# Design review: a minibinder for bacterial single-stranded DNA-binding protein

Target, bacterial single-stranded DNA-binding protein: MAVGRGTLNKVLLIGRLGADPEYRVAPNGAPVVNFNLATNIVWRDQEGNQQERTDWHRVVAWRQLAETANQFLKKGSRVYVEGRLQTRTYEDRNGVRRWVTEVVAEKIQFLDTKGEVTVEEEPAPPPPEMLEESPEEDIPF

Starting binder: SREREEEERFVREAARRLRAEGGSPEHVARLYEFVRLLRAEGASSRAFMKVIGRVLAVLIEQARIEAAQ

Structure prediction before any mutation:
């Protein structure tokens, strides 16, 4: 992530989509897709009872990554997502300021490739390096 | 077992490299957590190696930033 020296803003998720991606074209003409990704954690508490928690992450993908996600992802799709957190504000219909934290995806690797798969075994989207802001593309890694 | 053996060799090499780049035992544990999750999701060997390669790169970056603090 090429945001600032001496800082790190990275999110790595493996999870499942809760619904089909929502596709739109932003006012500047850029394709964008949104989807919610579920991650689960399972543990045993001190009493030996199994517990489970599901967290939902709002994922945003832009440009080519958005097109690929819209084309191939659907409710229940399993994916690896690599990206960064971005918090934005907006004013709702009642004039109340709201904050939304999203994962801005930089790479998406499709994981729905069970052993009974066909010739479409390479579901990974291309890296979005060519679609992102130019100076930050000089990330050292 | 042939693909699984190749994946395990790849992961061991990734773990060695992570440690050589200054990664802690906790960073290595994180790498193996991703291995477990990818296997639970049934990822193909190609997808597995791509994702583990990315996770390795991120963990190395994290280790380097931590060492510079």
């Amino acid at each position: 992530m090429a945001v600032g020296r001496g800082t790190l803003n990275k999110v790595l998720l493996i999870g499942r989509l809760g619904a089909d991606p929502e596709y739109r074209v932003a006012p500047n003409g850029a394709p964008v897709v949104n989807f919610n990704l579920a991650t689960n954690i399972v543990w045993r508490d001190q009493e030996g009872n199994q517990q489970e928690r599901t967290d939902w992450h709002r994922v945003v993908a832009w440009r080519q990554l958005a097109e690929t996600a819209n084309q191939f992802l659907k409710k229940g799709s399993r994916v690896y997502v690599e990206g960064r957190l971005q918090t934005r504000t907006y004013e709702d219909r009642n004039g109340v300021r709201r904050w939304v934290t999203e994962v801005v995806a930089e790479k998406i690797q499709f994981l729905d490739t069970k052993g009974e798969v066909t010739v479409e075994e390479e579901p990974a989207p291309p890296p979005p390096e060519m679609l992102e802001e130019s100076p930050e593309e000089d990330i050292p890694f | 077992s042939r693909e699984r053996e190749e994946e395990e060799r790849f992961v061991r090499e990734a773990a060695r490299r992570l440690r050589a780049e200054g990664g802690s035992p906790e960073h290595v544990a994180r790498l193996y957590e991703f291995v477990r999750l990818l296997r639970a999701e049934g990822a193909s060997s190609r997808a597995f190696m791509k994702v583990i390669g990315r996770v390795l790169a991120v963990l190395i970056e994290q280790a380097r930033i931590e060492a510079a603090q």

All structures and binding outcomes here come from computational prediction, not from measurement.

## E8D+Y32E

E8D+Y32E is predicted to be neutral, so the starting design remains the parent, the best design so far. Binder positions 8 (helix 1) and 32 (helix 2) make no lasting contact with the target before or after, which probably explains why even trading an aromatic ring for a carboxylate matters little.

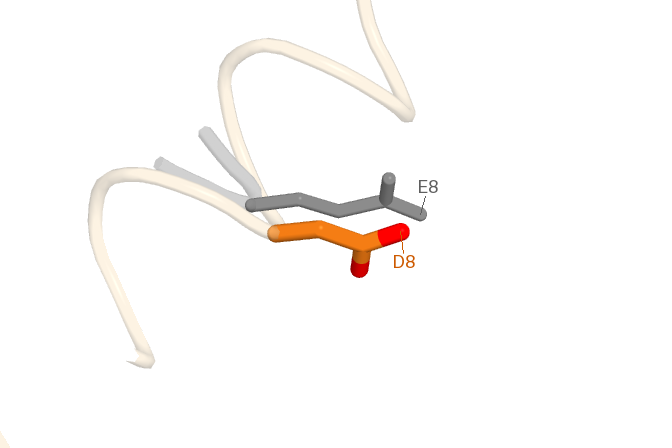
E8D, with no target residue near enough to draw; close-ups show the old side chain in gray, the new one in orange and target residues in blue. Each close-up shows one of several predicted models, with close polar atoms joined by dashes; the discussion ignores those that don't recur across predictions.

## K50Y

K50Y, in helix 3, is superior by the score and becomes the parent. The lysine only grazes target Q109, whereas the tyrosine packs against target Q109 and T118 and hydrogen-bonds to E120. A rigid ring with a polar tip seems to suit this patch, providing both a broad packing face and a hydrogen-bond donor.

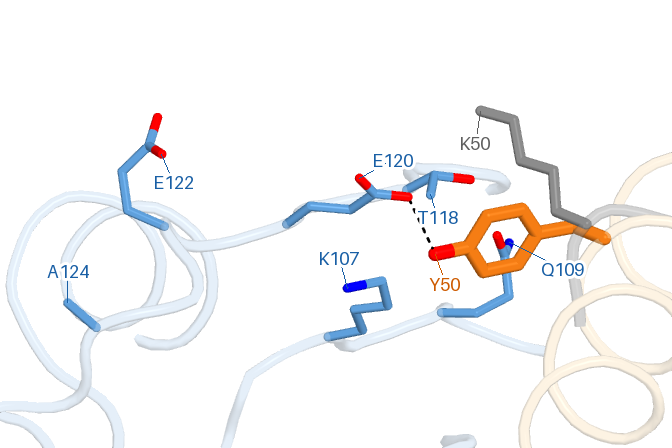
K50Y with target K107, Q109, T118 and E120.

## F34M+R46T

F34M+R46T is predicted to be deleterious and is dropped. In helix 2, F34 rests on target L12 and I14, but methionine merely brushes I14. In helix 3, threonine loses the hydrogen bond from R46 to the backbone of target E116. Binder L38 and V58 also lose their packing on target L111 and L12, respectively. Either substitution could be responsible.

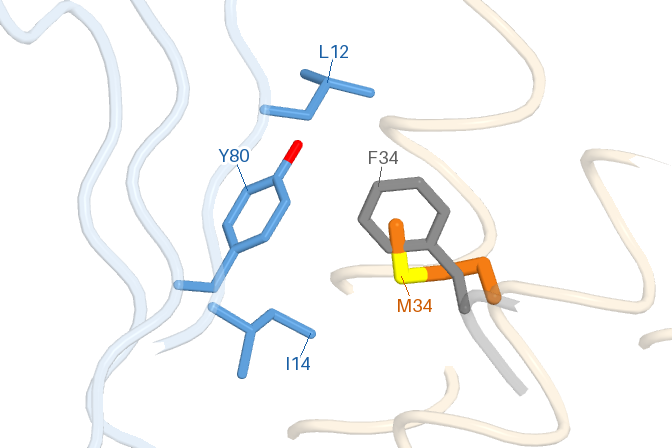
F34M with target L12, I14 and Y80.

## F34Y

With F34Y, the candidate is level with the parent by the score and is not kept. The ring still covers target L12 and I14, and the added hydroxyl hydrogen-bonds to the L12 backbone. Burying a hydroxyl means stripping water from it, a cost that may offset the new bond.

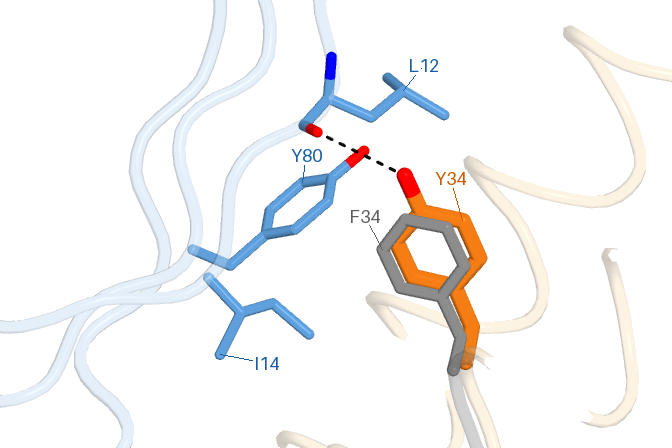
F34Y beside target L12, I14 and Y80.

## F34Y+I65V

Together, F34Y+I65V are predicted to be beneficial, and both carry forward. Binder Y34 again packs on target L12 and I14 and bonds to the L12 backbone. Late in helix 3, the smaller valine trades packing on target L8 for glancing contact with G6, T7 and L8. Since F34Y alone is neutral, the gain points to I65V or to the pairing, though the contacts do not show why.

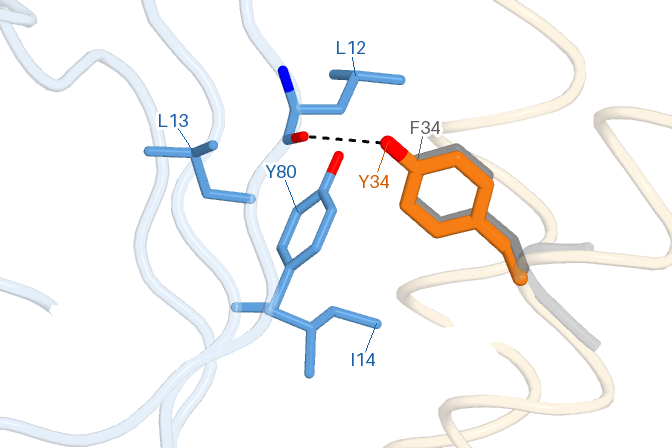
F34Y with target L12, L13, I14 and Y80.

## G42D+E61Y

G42D+E61Y is far inferior by the score, and the parent stands. Binder Y61, in helix 3, keeps the packing on target L8 and adds a hydrogen bond to the T7 backbone. Binder D42 loses only a faint contact with target R78. These contacts do not explain so large a fall. The loop between helices 2 and 3 may need glycine's backbone freedom, but neither substitution is tested alone.

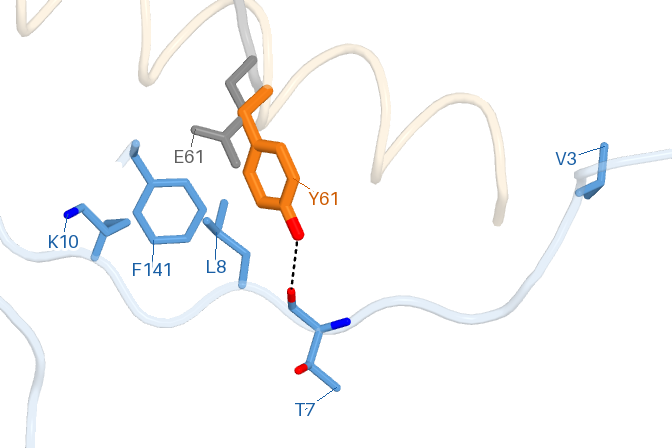
E61Y with target V3, T7, L8 and K10.

## A47T

A47T is predicted to be strongly deleterious and is discarded. Alanine, early in helix 3, packs on target Q109, and threonine reaches L111 as well. However, the binder shifts on the target, and binder E41 loses a salt bridge to target R16. The likely reading is that this site has little room, so a branched side chain gains a contact by displacing the whole binder.

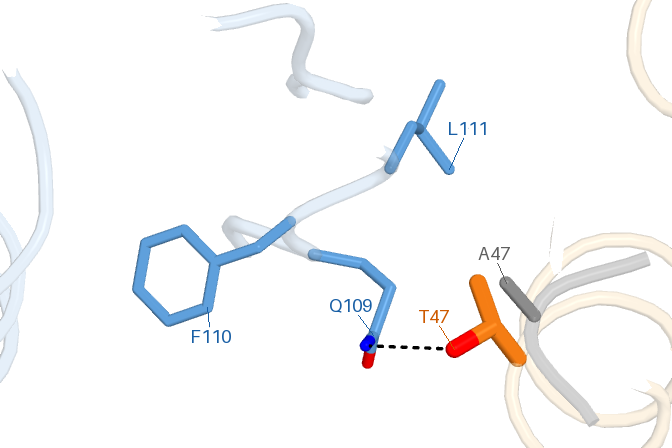
A47T with target Q109, F110 and L111.

## A47V+Y50Q

A47V+Y50Q leaves the candidate much inferior by the score, and it is set aside. Binder A47 and Y50 both pack on target Q109 in the parent, but the candidate yields no reliable binding arrangement. Valine is branched like threonine and may crowd the same site, while glutamine removes the ring. Their effects cannot be separated.

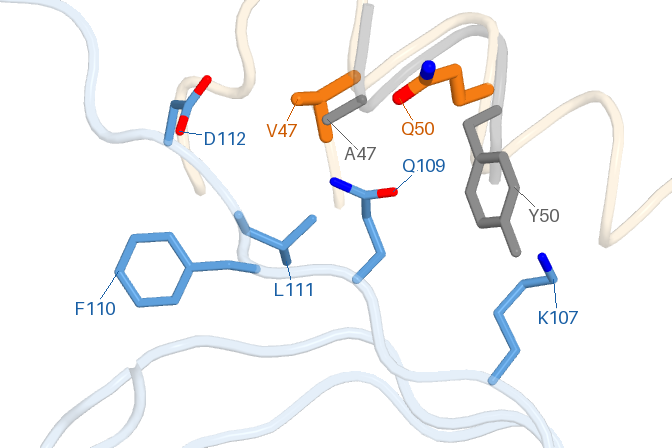
A47V+Y50Q with target K107, Q109, F110 and L111.

## S44T+Y50K+R54W+V65I

The prediction for S44T+Y50K+R54W+V65I is strongly deleterious, so none is adopted. The binder cannot be placed with confidence. Two substitutions undo earlier accepted ones, and S44T alters a loop residue with no steady contact. R54W removes a helix 3 arginine that packs on target Y80 and K107 and forms a salt bridge with E82. Several causes are therefore plausible.

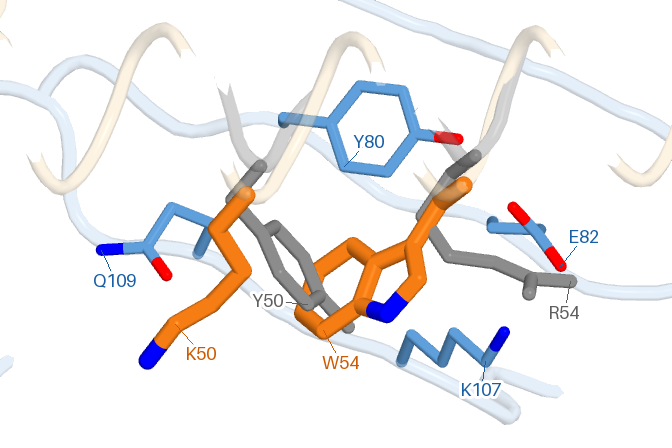
R54W and Y50K with target Y80, E82, K107 and Q109.

## E61R

E61R is predicted to be neutral, leaving the parent unchanged. Glutamate and arginine both pack against target L8. That the charge can be reversed suggests this contact relies mainly on the aliphatic stem the two side chains share.

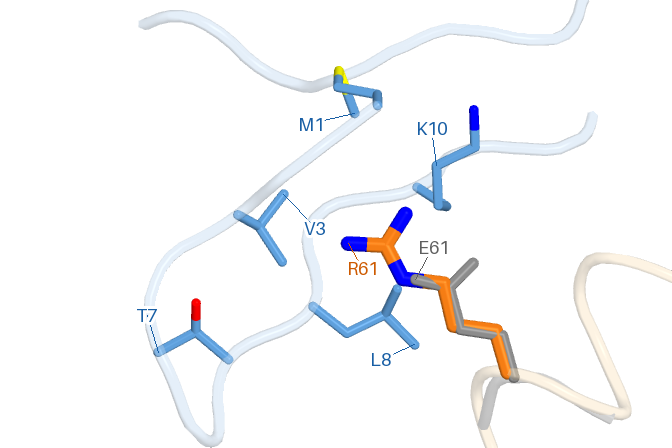
E61R with target M1, V3, T7, L8 and K10.

## Y34F+S44T+Y50K+R54W

By the score, Y34F+S44T+Y50K+R54W is inferior, and it is not retained. Binder F34 gives up the bond to the target L12 backbone, and binder K50 only skims target Q109 and T118. Binder W54 still packs on target Y80 and K107 but cannot pair with E82.

The binder moves, its E41 losing the salt bridge to target R16 while touching I14, and its V55 reaching target Y80. Binder T44 newly packs on and hydrogen-bonds to target E116. The lost polar contacts may outweigh these gains, but no single substitution can be blamed.

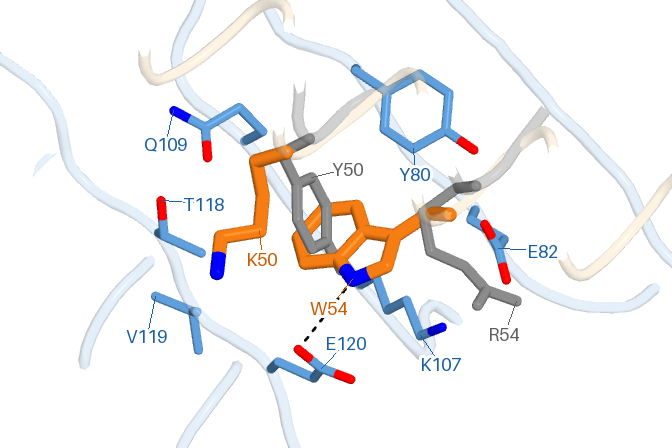
R54W and Y50K with target Y80, E82, K107, Q109 and T118.

## L37I+A47V+Y50F+V65E

L37I+A47V+Y50F+V65E is predicted to be highly deleterious and goes no further, as no dependable complex emerges. In the parent, binder L37 lightly touches target I14, binder A47 and Y50 lie on target Q109, and binder V65 grazes target residues 6 to 8. Branching at position 47 is again a suspect, but the lost hydroxyl, the new charge or the reshaped residue 37 could also contribute.

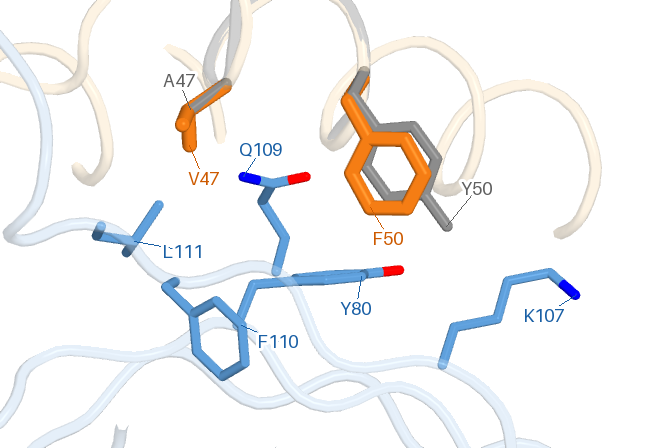
Y50F and A47V, laid onto the parent's pose, with target Y80, K107, Q109 and L111.

## A68Q

A68Q is indistinguishable from the parent by the score and is left out. Alanine, near the end of helix 3, has no steady contact, and glutamine just reaches target R5 and G6. Such light contact at the edge of the interface probably buries too little surface to matter.

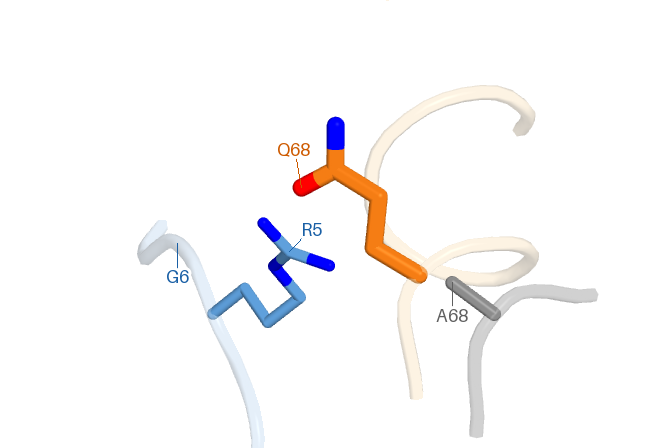
A68Q with target R5 and G6.

## F10V+L38A+S44T+E61R

F10V+L38A+S44T+E61R proves superior by the score, and all four enter the parent. Where binder S44 has no steady contact, T44 forms a backbone-to-backbone hydrogen bond with target L111, packs on T113 and E116, and hydrogen-bonds to E116. In helix 2, L38A gives up packing on target I14 and L111, leaving only a light touch on I14. Binder L37 and E41 now pack on target I14, and E41 also lies against target R16 while losing its salt bridge to R78.

Binder position 10 stays off the interface. Binder R61 keeps the packing on target L8, although it sits near the like charge of K10. The smaller residue 38 may let the loop settle against the target, but the credit belongs to the set: only E61R is tested alone, and it is neutral.

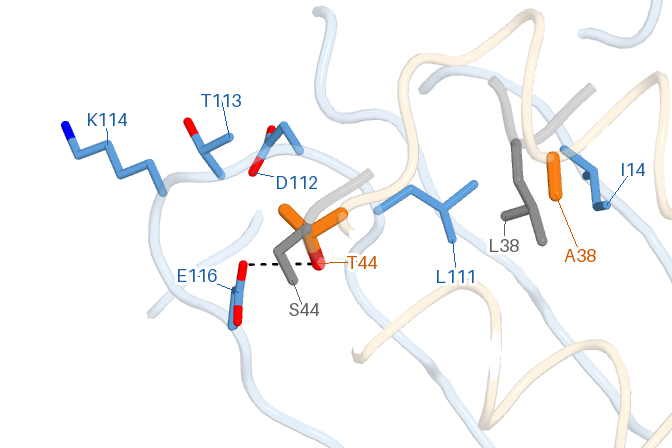
S44T and L38A with target I14, L111, T113 and E116.

## R54G

R54G is predicted to be severely deleterious, and the arginine stays. No credible placement of the binder is found. Glycine removes both the packing on target Y80 and K107 and the salt bridge to E82, and it tends to destabilize helices. Any relief from the nearby positive charges of target K10 and K107 appears insufficient to compensate.

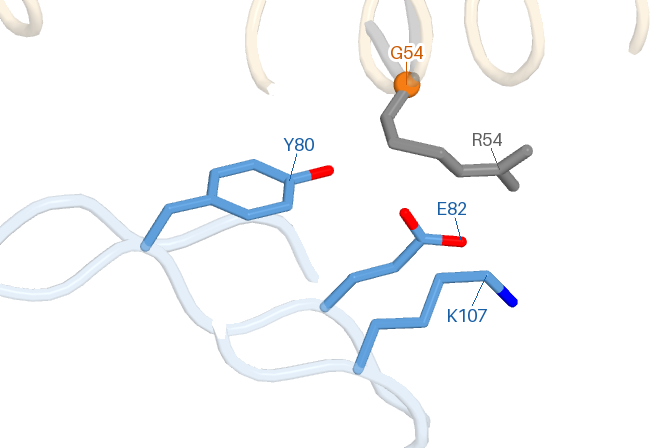
R54G, laid onto the parent's pose, with target Y80, E82 and K107.

## A40R

A40R, in helix 2, is predicted to be beneficial and is carried forward. Neither alanine nor arginine makes steady contact with the target, though binder Y50 gains packing on target Y80. The effect may be indirect, through a small adjustment of the helices or a change in overall charge. The contacts leave the cause open.

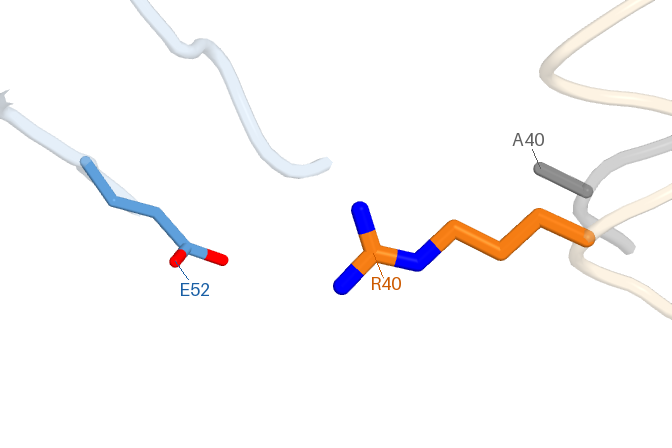
A40R with target E52.

## A68Q

On the updated parent, A68Q is predicted to be neutral and is not taken up. Glutamine adds only a fleeting contact with target G6, while the binder shifts and its Y50 loses packing on target T118. As before, a longer side chain here seems to offer little.

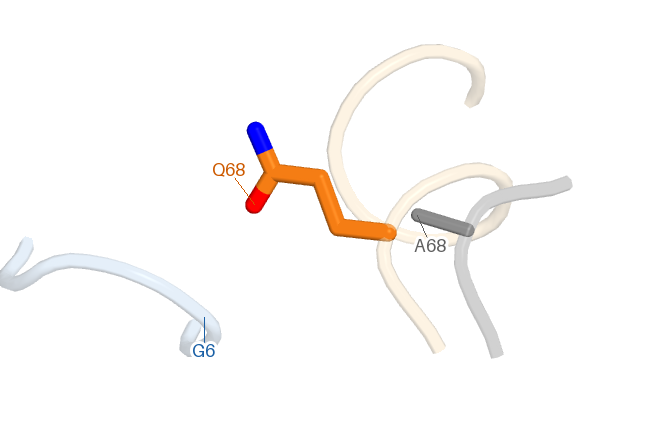
A68Q with target G6.

## R54H

R54H ranks as far inferior by the score, with no trustworthy pose, so the parent is retained. Histidine is shorter than arginine and mostly uncharged at neutral pH, so it probably cannot both lie along target Y80 and K107 and pair with E82. Unlike the glycine result, this one is hard to attribute to backbone flexibility, which strengthens the case for the arginine side chain itself.

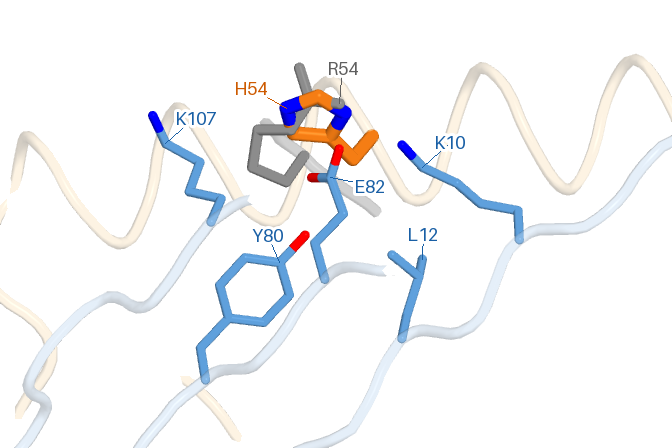
R54H with target K10, L12, Y80, E82 and K107.

## E13R

E13R makes no appreciable difference to the score and is not kept. Binder position 13, in helix 1, has no stable target contact with either residue, which probably explains why it tolerates a charge reversal.

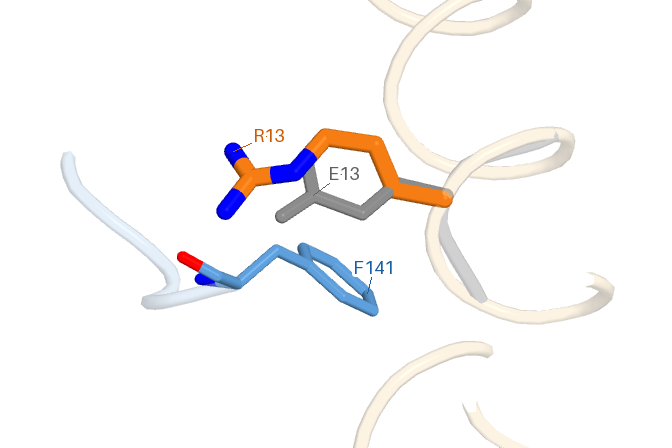
E13R, with the old binder laid onto the new pose, and target F141.

## The resulting design

The best design carries F10V+F34Y+L38A+A40R+S44T+K50Y+E61R+I65V. It is far superior to the starting binder by the score, and its interface is predicted with confidence.

Final binder: SREREEEERVVREAARRLRAEGGSPEHVARLYEYVRLARREGATSRAFMYVIGRVLAVLIRQARVEAAQ

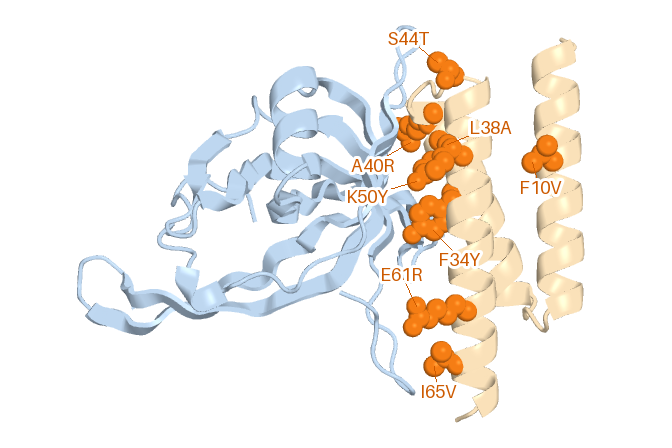
The whole final complex, with the target in pale blue, the binder in pale orange and side chains that differ from the start as orange spheres.

## What the target wants from a binder

The predictions favor a binder that lays helices 2 and 3 across the target's strands, covering hydrophobic residues and pairing with the charges around them. The clearest preferences are in helix 3. Position 54 favors arginine, long enough to pack on target Y80 and K107 and charged to pair with E82. Position 50 favors tyrosine, spanning target Y80, Q109 and T118 and bonding to E120. Position 47 favors a small alanine against target Q109 and L111.

In helix 2, the favored designs have an aromatic ring at position 34 over target L12 and I14, with phenylalanine and tyrosine comparable when swapped alone. Binder L37 adds packing on target I14, and binder E41 forms a salt bridge with target R16. In the loop, binder T44 bonds to target L111 and E116, although its benefit is seen only in a set that includes L38A. Binder V51 on target Y80, V58 on target K10 and L12, and R61 and Q62 on target L8 extend the packing.

The predictions argue against branched residues at binder position 47 and against replacing R54. Losing the ring at 34 or 50, or combining G42D with E61Y, also fares poorly, though that evidence comes from grouped substitutions. The changes tried at binder positions 8, 13, 32 and 68 offer little. An extra contact is not enough to expect tighter binding, particularly when it displaces the rest of the interface.